Interviewer: The starting design is an antibody Fv against a Cupin 2 conserved barrel domain-containing protein from Actinomycetes.

Target: MDKKSLTAAARQQLKLAASATSGRSSQTLYGGHTHSLRQTLIALTAGQSLAEHETHGEATLQVLTGTLILICGTNEWKGSPGDLLVIPSARHSVKAIDDAVFLLTVAK

Starting design: VH: QVQLVQSGAEVKKPGASVKVSCKAFGYTFTDSRMHWVRQAPGQGLEWVGWINAINGQTNYAQKFQGRVTMTRDTSISTAYMELSRLRSDDTAVYYCARRLLGINALDIWGQGTMVTVSS VL: DIQMTQSPSSVSASVGDRVTIACRASESVIYALNWYQQRPGKAPQLLIYAAEKRHSGVPSRFSGSGSGTDFTLTINSLQPEDFATYYCQQTFSSPHTFGGGTKLEIK

The two are predicted to dock like this:
């Protein structure tokens, strides 16, 4: 049985993002081609973005630390720690306003 | 307790360079970026740039690109800003300011270093 | 570069008054907007970050609001120690530009 502390992982992931020239880091915490569920921990230092992306399954974004904005077309959703954002199937992007760490969950 | 202490005032002639130091106390220096902000006499605040204390990456306002160099020495928790080819309009108070990992703001400022450029 | 325009450039008010200071960005900064207080002869101090979040130790009479291009700092029940110049700063994109400042004078 695997157990991971999201609190500890988020702290570590943010340090990795802060050390990277890109200001971004990610780590898949659960998933692989034999799994229908994928959970990826993503850290962005303030001002960094994930490029526009289209999800072909259900996806959610759980904000663990910091503040971010989810952008889809002309719509914007603010995310703060403890928020769960349901990601639209259309093209979307994420931008960090403060240094942020979030858990992205995608089902096939 | 948490503070940033800057080097003393400087008087320079046009064409010279100046290097201002900023020593950090009371926190983990490498958990931060150090920003530099200047203020000409009687004027507002002008952002110069930042240095990432962990990896040394820098980001400069385009106005200063080619004339400013920011460095740091993690062994003594000190950031530096060097400005070259000084002009009279570079006369200002130069502040270092801490940006901690986690928030996108300048929460602790040094006392400022006056740099006067005159012939 | 994103231009930050503050208004008014100065304001006089009495102790106990409510004061509102405006900051406008030339393009959207979403809510990447900070407010600083600078007393005469002193370094700036952080008041508000992310448009609306009070920094630790900042009195509750200070509040920030706005998003996109239009932001305000409000001081409820003005106190004598609030005599200072106030600056907004956007942190959405480099360079992290400041507004021109608003000088608050106590009558």
């Amino acid at each position: 049985m695997d157990k991971k502390s999201l609190t500890a992982a988020a702290r570590q992931q943010l340090k990795l993002a802060a050390s990277a020239t890109s200001g971004r880091s990610s780590q898949t915490l659960y998933g692989g081609h034999t799994h229908s569920l994928r959970q990826t921990l993503i850290a962005l230092t303030a001002g960094q973005s994930l490029a526009e992306h289209e999800t072909h399954g259900e996806a959610t974004l759980q904000v663990l630390t910091g503040t971010l904005i989810l952008i889809c077309g002309t719509n914007e959703w603010k995310g703060s720690p403890g928020d769960l954002l349901v990601i639209p199937s259309a093209r979307h992007s994420v931008k960090a306003i403060d240094d942020a760490v979030f858990l992205l969950t995608v089902a096939k | 307790q948490v503070q940033l202490v800057q080097s003393g005032a400087e008087v320079k002639k046009p064409g010279a360079s100046v290097k201002v130091s900023c020593k950090a106390f009371g926190y983990t220096f490498t958990d931060s970026r150090m920003h530099w902000v200047r203020q000409a006499p009687g004027q507002g605040l002008e952002w110069v740039g930042w240095i990432n204390a962990i990896n040394g990456q820098t980001n400069y306002a385009q106005k200063f690109q080619g004339r400013v160099t920011m460095t740091r020495d993690t062994s003594i928790s000190t950031a530096y800003m060097e400005l070259s080819r000084l002009r009279s309009d570079d006369t200002a108070v130069y502040y270092c300011a801490r940006r901690l990992l986690g928030i996108n703001a300048l929460d602790i400022w040094g006392q400022g270093t006056m740099v006067t450029v005159s012939s | 570069d994103i231009q930050m325009t503050q208004s008014p450039s100065s304001v006089s008010a009495s102790v106990g008054d409510r004061v509102t200071i405006a900051c406008r960005a030339s393009e959207s900064v979403i809510y990447a907007l900070n407010w600083y207080q600078q007393r005469p002869g002193k370094a700036p101090q952080l008041l508000i970050y992310a448009a609306e979040k009070r920094h630790s130790g900042v009195p509750s009479r200070f509040s920030g609001s706005g998003s996109g291009t239009d932001f305000t700092l409000t001081i409820n029940s003005l106190q004598p120690e609030d005599f200072a110049t106030y600056y907004c700063q956007q942190t959405f994109s480099s360079p992290h530009t400041f507004g021109g400042g608003t000088k608050l004078e106590i009558k």

How does it sit?

Designer: The heavy chain meets a target helix and the following loop, from L14 to T21, while CDR-H3 also grips the I97 to D99 loop. The light chain lies against I97 and strand residues I69, K78 and K95. Binder residues carry H: or L:, target residues have no prefix, and numbering is sequential along each chain. Both the structures and the effects on binding are computed rather than measured.

Interviewer: Does H:I54N leave affinity intact?

Designer: This CDR-H2 isoleucine rests against S19. Yes, predicted affinity is intact. Asparagine rests there too, so the contact probably needn't be hydrophobic. Only improvements carry forward, so isoleucine stays.

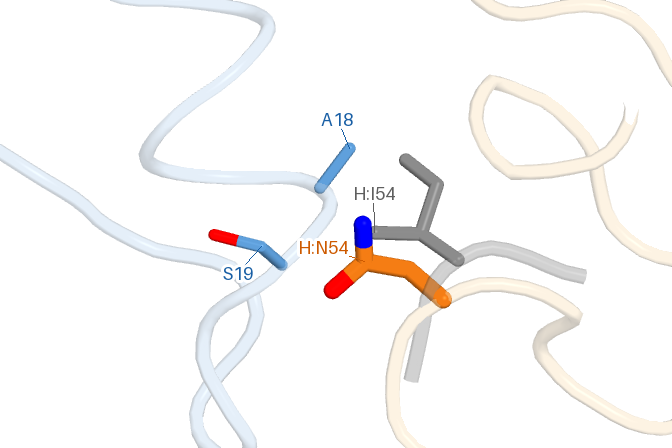
H:I54N beside A18 and S19, with the old side chain gray, the new one orange and target residues blue. The close-ups each come from a single predicted structure, whose polar contacts are dashed; the text goes by what most predictions agree on, which may be fewer bonds.

Interviewer: Is H:L101V a weaker or stronger partner?

Designer: The CDR-H3 leucine lies against L14, K15 and A18. Much weaker, the prediction says. No reliable pose emerges, but shorter, beta-branched valine may fail to reach the helix.

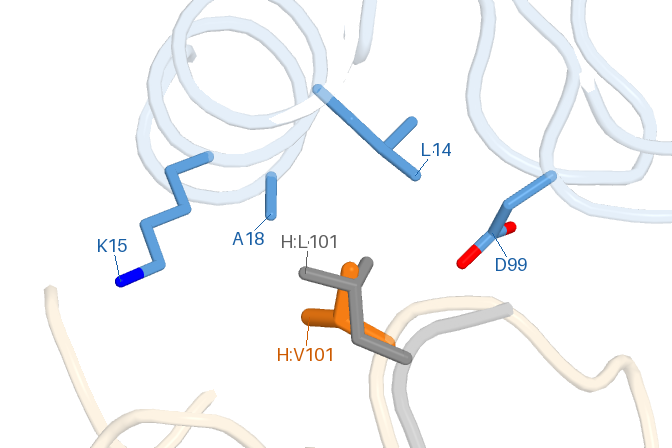
H:L101V with L14, K15, A18 and D99.

Interviewer: What happens to binding with L:A32D?

Designer: This CDR-L1 alanine grazes I97. Predicted binding decreases sharply. The new contacts are uncertain, though burying a charge beside hydrophobic I97 could be costly.

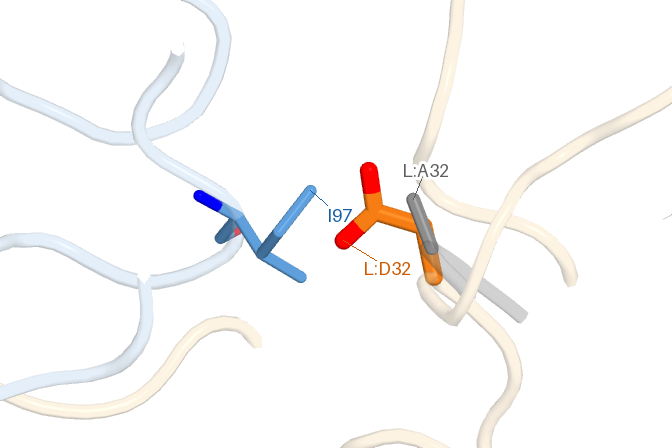
L:A32D beside I97.

Interviewer: Is L:A32K a gain-of-affinity mutation?

Designer: It replaces the same alanine by I97. No, it greatly reduces modelled affinity, leaving no dependable pose. Both charges fail, suggesting this spot needs something small, uncharged or both.

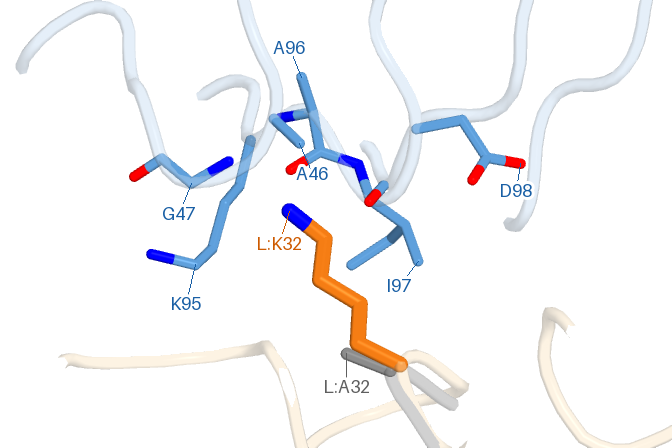
L:A32K laid onto the earlier pose, with A46, K95, I97 and D98.

Interviewer: Does affinity hold with H:N104M/L:Y31D?

Designer: H:N104 in CDR-H3 touches A46 and hydrogen-bonds to the I97 backbone, while its own backbone bonds to D98. L:Y31 in CDR-L1 leans on K78 and I97. No, predicted affinity drops steeply, and the pose is unresolved. Methionine lacks asparagine's amide and aspartate lacks tyrosine's ring, so either could be responsible.

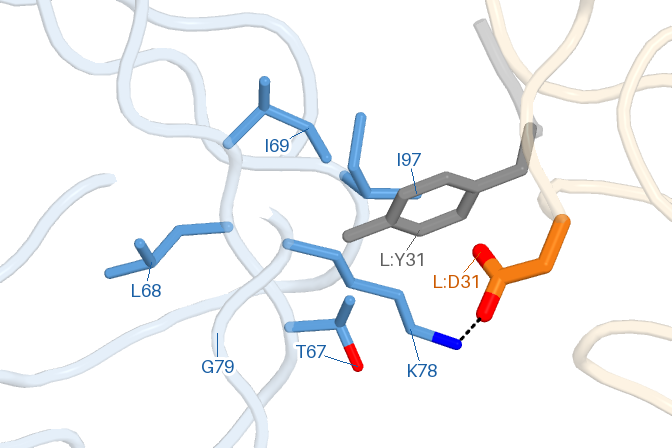
L:Y31D with I69, K78 and I97.

Interviewer: Is H:Q57F/H:L101F weaker or stronger?

Designer: H:Q57 in CDR-H2 touches T21 and bonds to its backbone, and H:L101 sits against the helix. Far weaker, it appears from the prediction, with no trustworthy placement. Phenylalanine cannot make glutamine's hydrogen bond at H:57 and might crowd the helix at H:101, but this round cannot separate those effects.

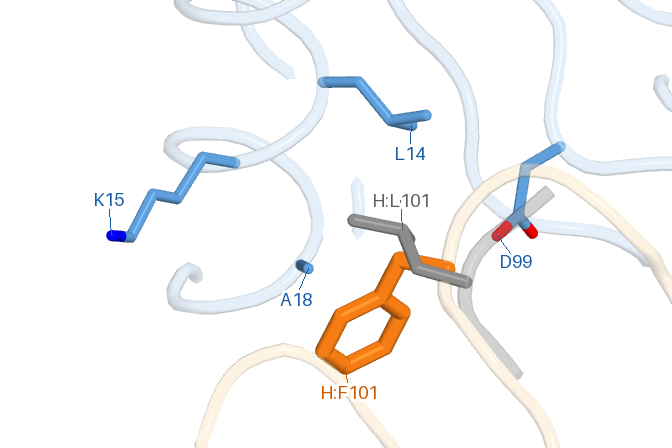
H:L101F with L14, K15, A18 and D99.

Interviewer: Suppose H:R33T/L:Y49F goes in. What happens?

Designer: H:R33 in CDR-H1 brushes T45, and framework residue L:Y49 brushes D98. Computed binding decreases. Neither replacement keeps a consistent target contact. Those light touches may matter, or the old residues may support neighboring loops; neither mutation can be blamed alone.

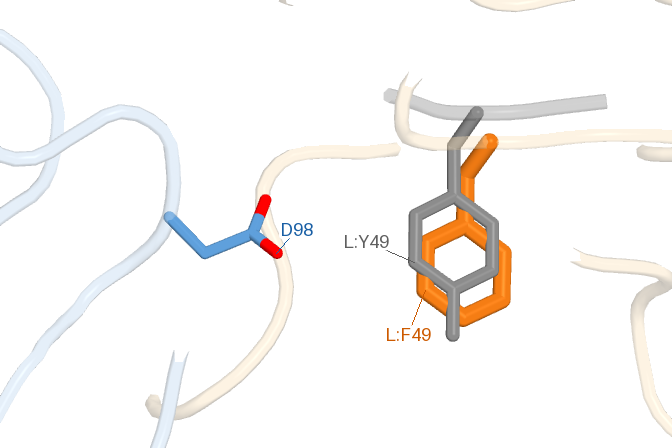
L:Y49F near D98.

Interviewer: Does H:N52M/L:E52R gain affinity?

Designer: H:N52 in CDR-H2 hydrogen-bonds to the A18 backbone, and L:E52 in CDR-L2 forms a salt bridge with K78. No, expected affinity is greatly reduced. Without a convincing pose, I can only infer that losing the amide, facing lysine with another positive charge, or both, does the damage.

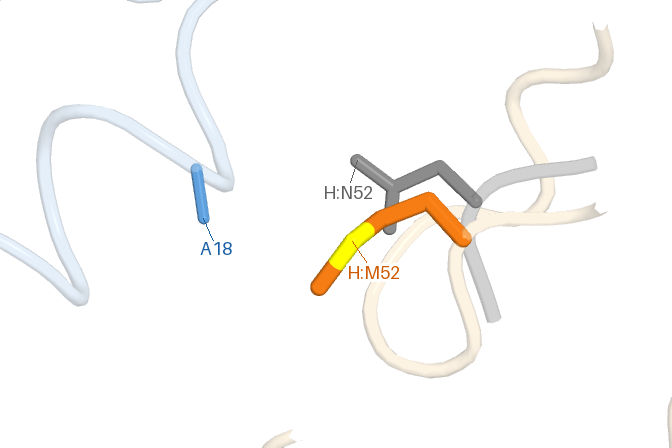
H:N52M beside A18.

Interviewer: Does H:I103M preserve affinity?

Designer: This CDR-H3 isoleucine just reaches D98 and D99. Yes, modelled affinity holds. Methionine skims D99, so exchanging these nonpolar side chains seems to matter little. Isoleucine stays.

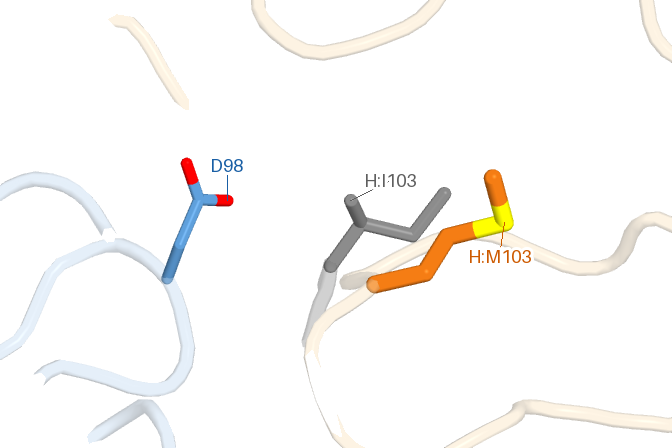
H:I103M near D98.

Interviewer: Does H:Q57N/H:I103R make a weaker or stronger partner?

Designer: The glutamine bonds to T21, and the isoleucine borders D98 and D99. Much weaker, by prediction, with no clear binding geometry. Asparagine may be too short for that bond, or arginine may fit poorly despite the nearby acids.

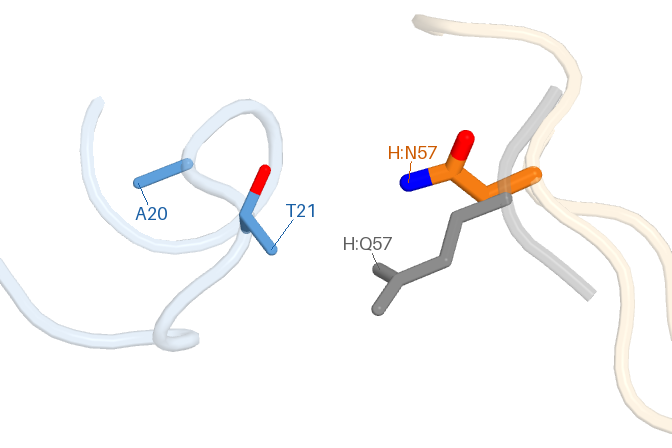
H:Q57N with A20 and T21.

Interviewer: What happens with H:R33Y?

Designer: That is the arginine brushing T45. Predicted binding increases, making this the best design so far. Tyrosine lightly touches A18 and T45, while H:Q57 loses its packing against T21 and H:L101 against L14. The contacts don't explain the gain, though the ring might brace nearby loops.

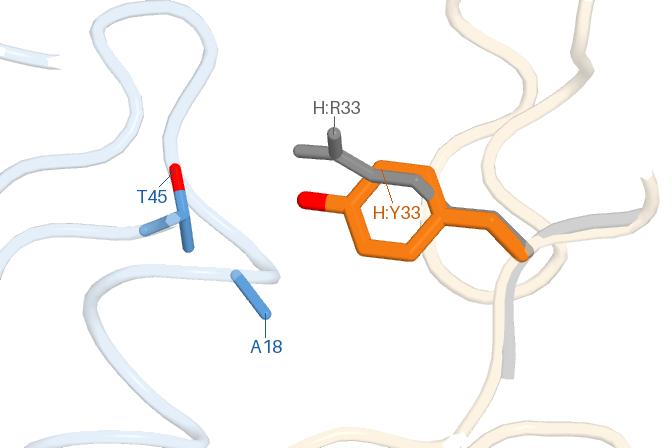
H:R33Y with A18 and T45.

Interviewer: With H:R33Y carried forward, is L:F92W a gain?

Designer: The CDR-L3 phenylalanine lies against K95. No, computed affinity is about unchanged. The larger tryptophan reaches I97 as well, apparently without net benefit, so it isn't kept.

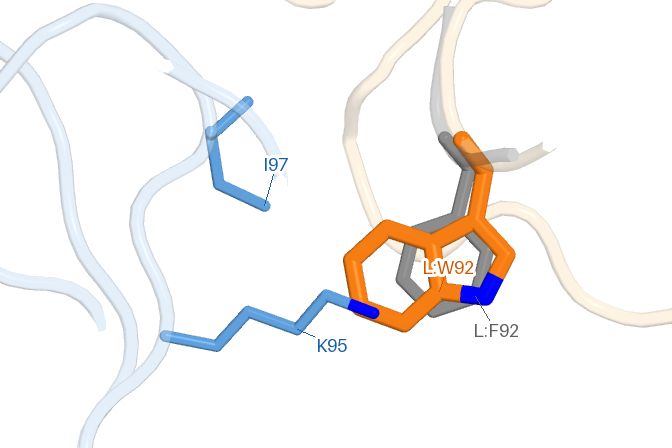
L:F92W with K95 and I97.

Interviewer: Does L:R54L leave affinity intact?

Designer: This CDR-L2 arginine has no lasting contact with the target. Yes, affinity is expected to hold. Leucine has no such contact either, which probably explains it. Arginine stays.

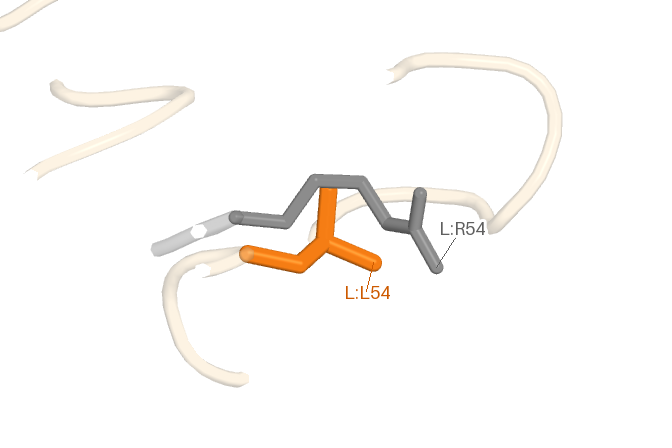
L:R54L, with no target residue close enough to draw.

Interviewer: Is H:R99L a weaker or stronger partner?

Designer: This CDR-H3 arginine forms a salt bridge with the target's D99. Far weaker, the prediction suggests, and no credible pose remains. Leucine cannot pair with aspartate, so the bridge is probably an anchor.

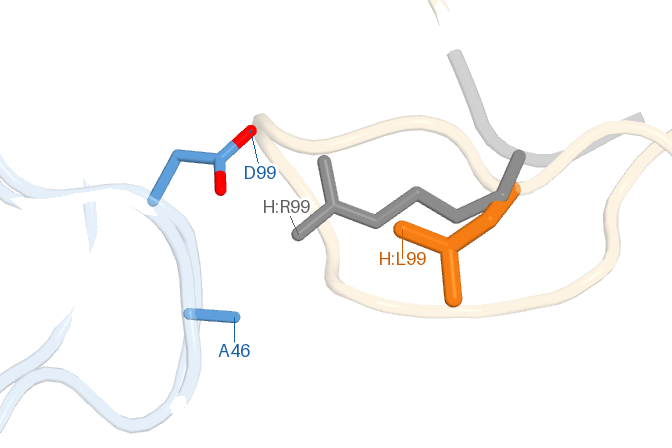
H:R99L laid onto the earlier pose, with A46 and D99.

Interviewer: What happens to binding with L:I30S?

Designer: In the best design so far, this CDR-L1 isoleucine presses on I69. Predicted binding increases, and the mutation is carried forward with H:R33Y. Serine only grazes I69, E76 and I97. A small polar residue may suit the edge beside acidic E76, though the contacts alone don't establish that.

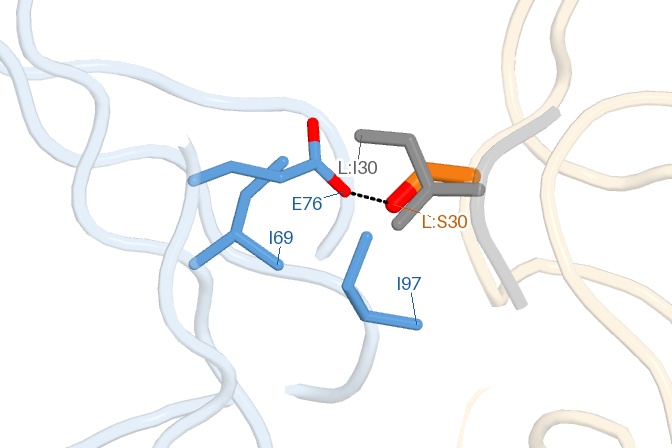
L:I30S with I69, E76 and I97.

Interviewer: Is L:K53N/L:F92W a gain in affinity?

Designer: Here L:K53 in CDR-L2 hydrogen-bonds to T67, and L:F92 rests on K95. Yes, predicted affinity improves, and both are kept. Asparagine lets go of the target, while tryptophan covers K95 and I97 and bonds to K95 through its own backbone. H:G102 gains a backbone-to-backbone bond with D99, and L:A32 settles against I97. The interface may seat more closely, but L:F92W alone was neutral before L:I30S, so neither mutation earns sole credit.

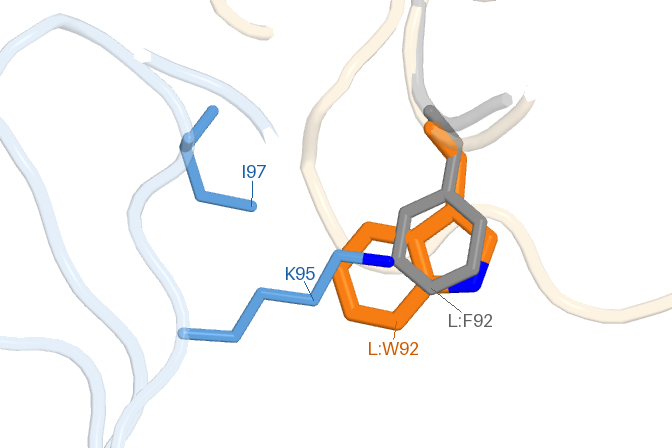
L:F92W against K95 and I97.

Interviewer: Which design is best overall?

Designer: H:R33Y/L:I30S/L:K53N/L:F92W, predicted to bind far better than the start, with a confidently modelled interface.

Final design: VH: QVQLVQSGAEVKKPGASVKVSCKAFGYTFTDSYMHWVRQAPGQGLEWVGWINAINGQTNYAQKFQGRVTMTRDTSISTAYMELSRLRSDDTAVYYCARRLLGINALDIWGQGTMVTVSS VL: DIQMTQSPSSVSASVGDRVTIACRASESVSYALNWYQQRPGKAPQLLIYAAENRHSGVPSRFSGSGSGTDFTLTINSLQPEDFATYYCQQTWSSPHTFGGGTKLEIK

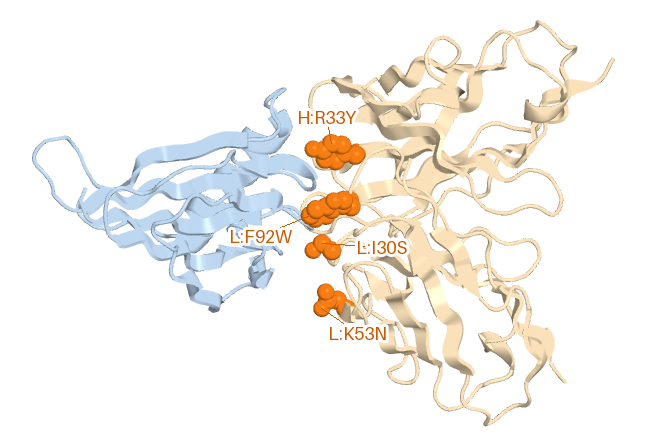
The final complex, with the target pale blue, the binder pale orange and side chains that differ from the start as orange spheres.

Interviewer: What does this target want from a binder?

Designer: The predictions favor a grip on the I97 to D99 loop, with positively charged H:R99 facing D99 and hydrogen bonds from H:G102 and H:N104. At the helix they favor leucine at H:101, and the final model pairs H:D31 with K15. The amides of H:N52, H:N55 and H:Q57 bond to the backbone at A18, S19 and T21, though their individual worth is untested.

They also favor tyrosine at H:33, serine at L:30 and alanine at L:32. Along the strands, the preferred design has aromatic L:Y31 and L:W92, the latter together with L:N53, and acidic L:E52 facing K78. H:I54N, H:I103M and L:R54L are each tolerated. The predictions argue against charge at L:32, shortening H:L101 and removing the H:R99 charge, and, from paired mutations only, against replacing the hydrogen-bonding amides or reversing the charge opposite K78.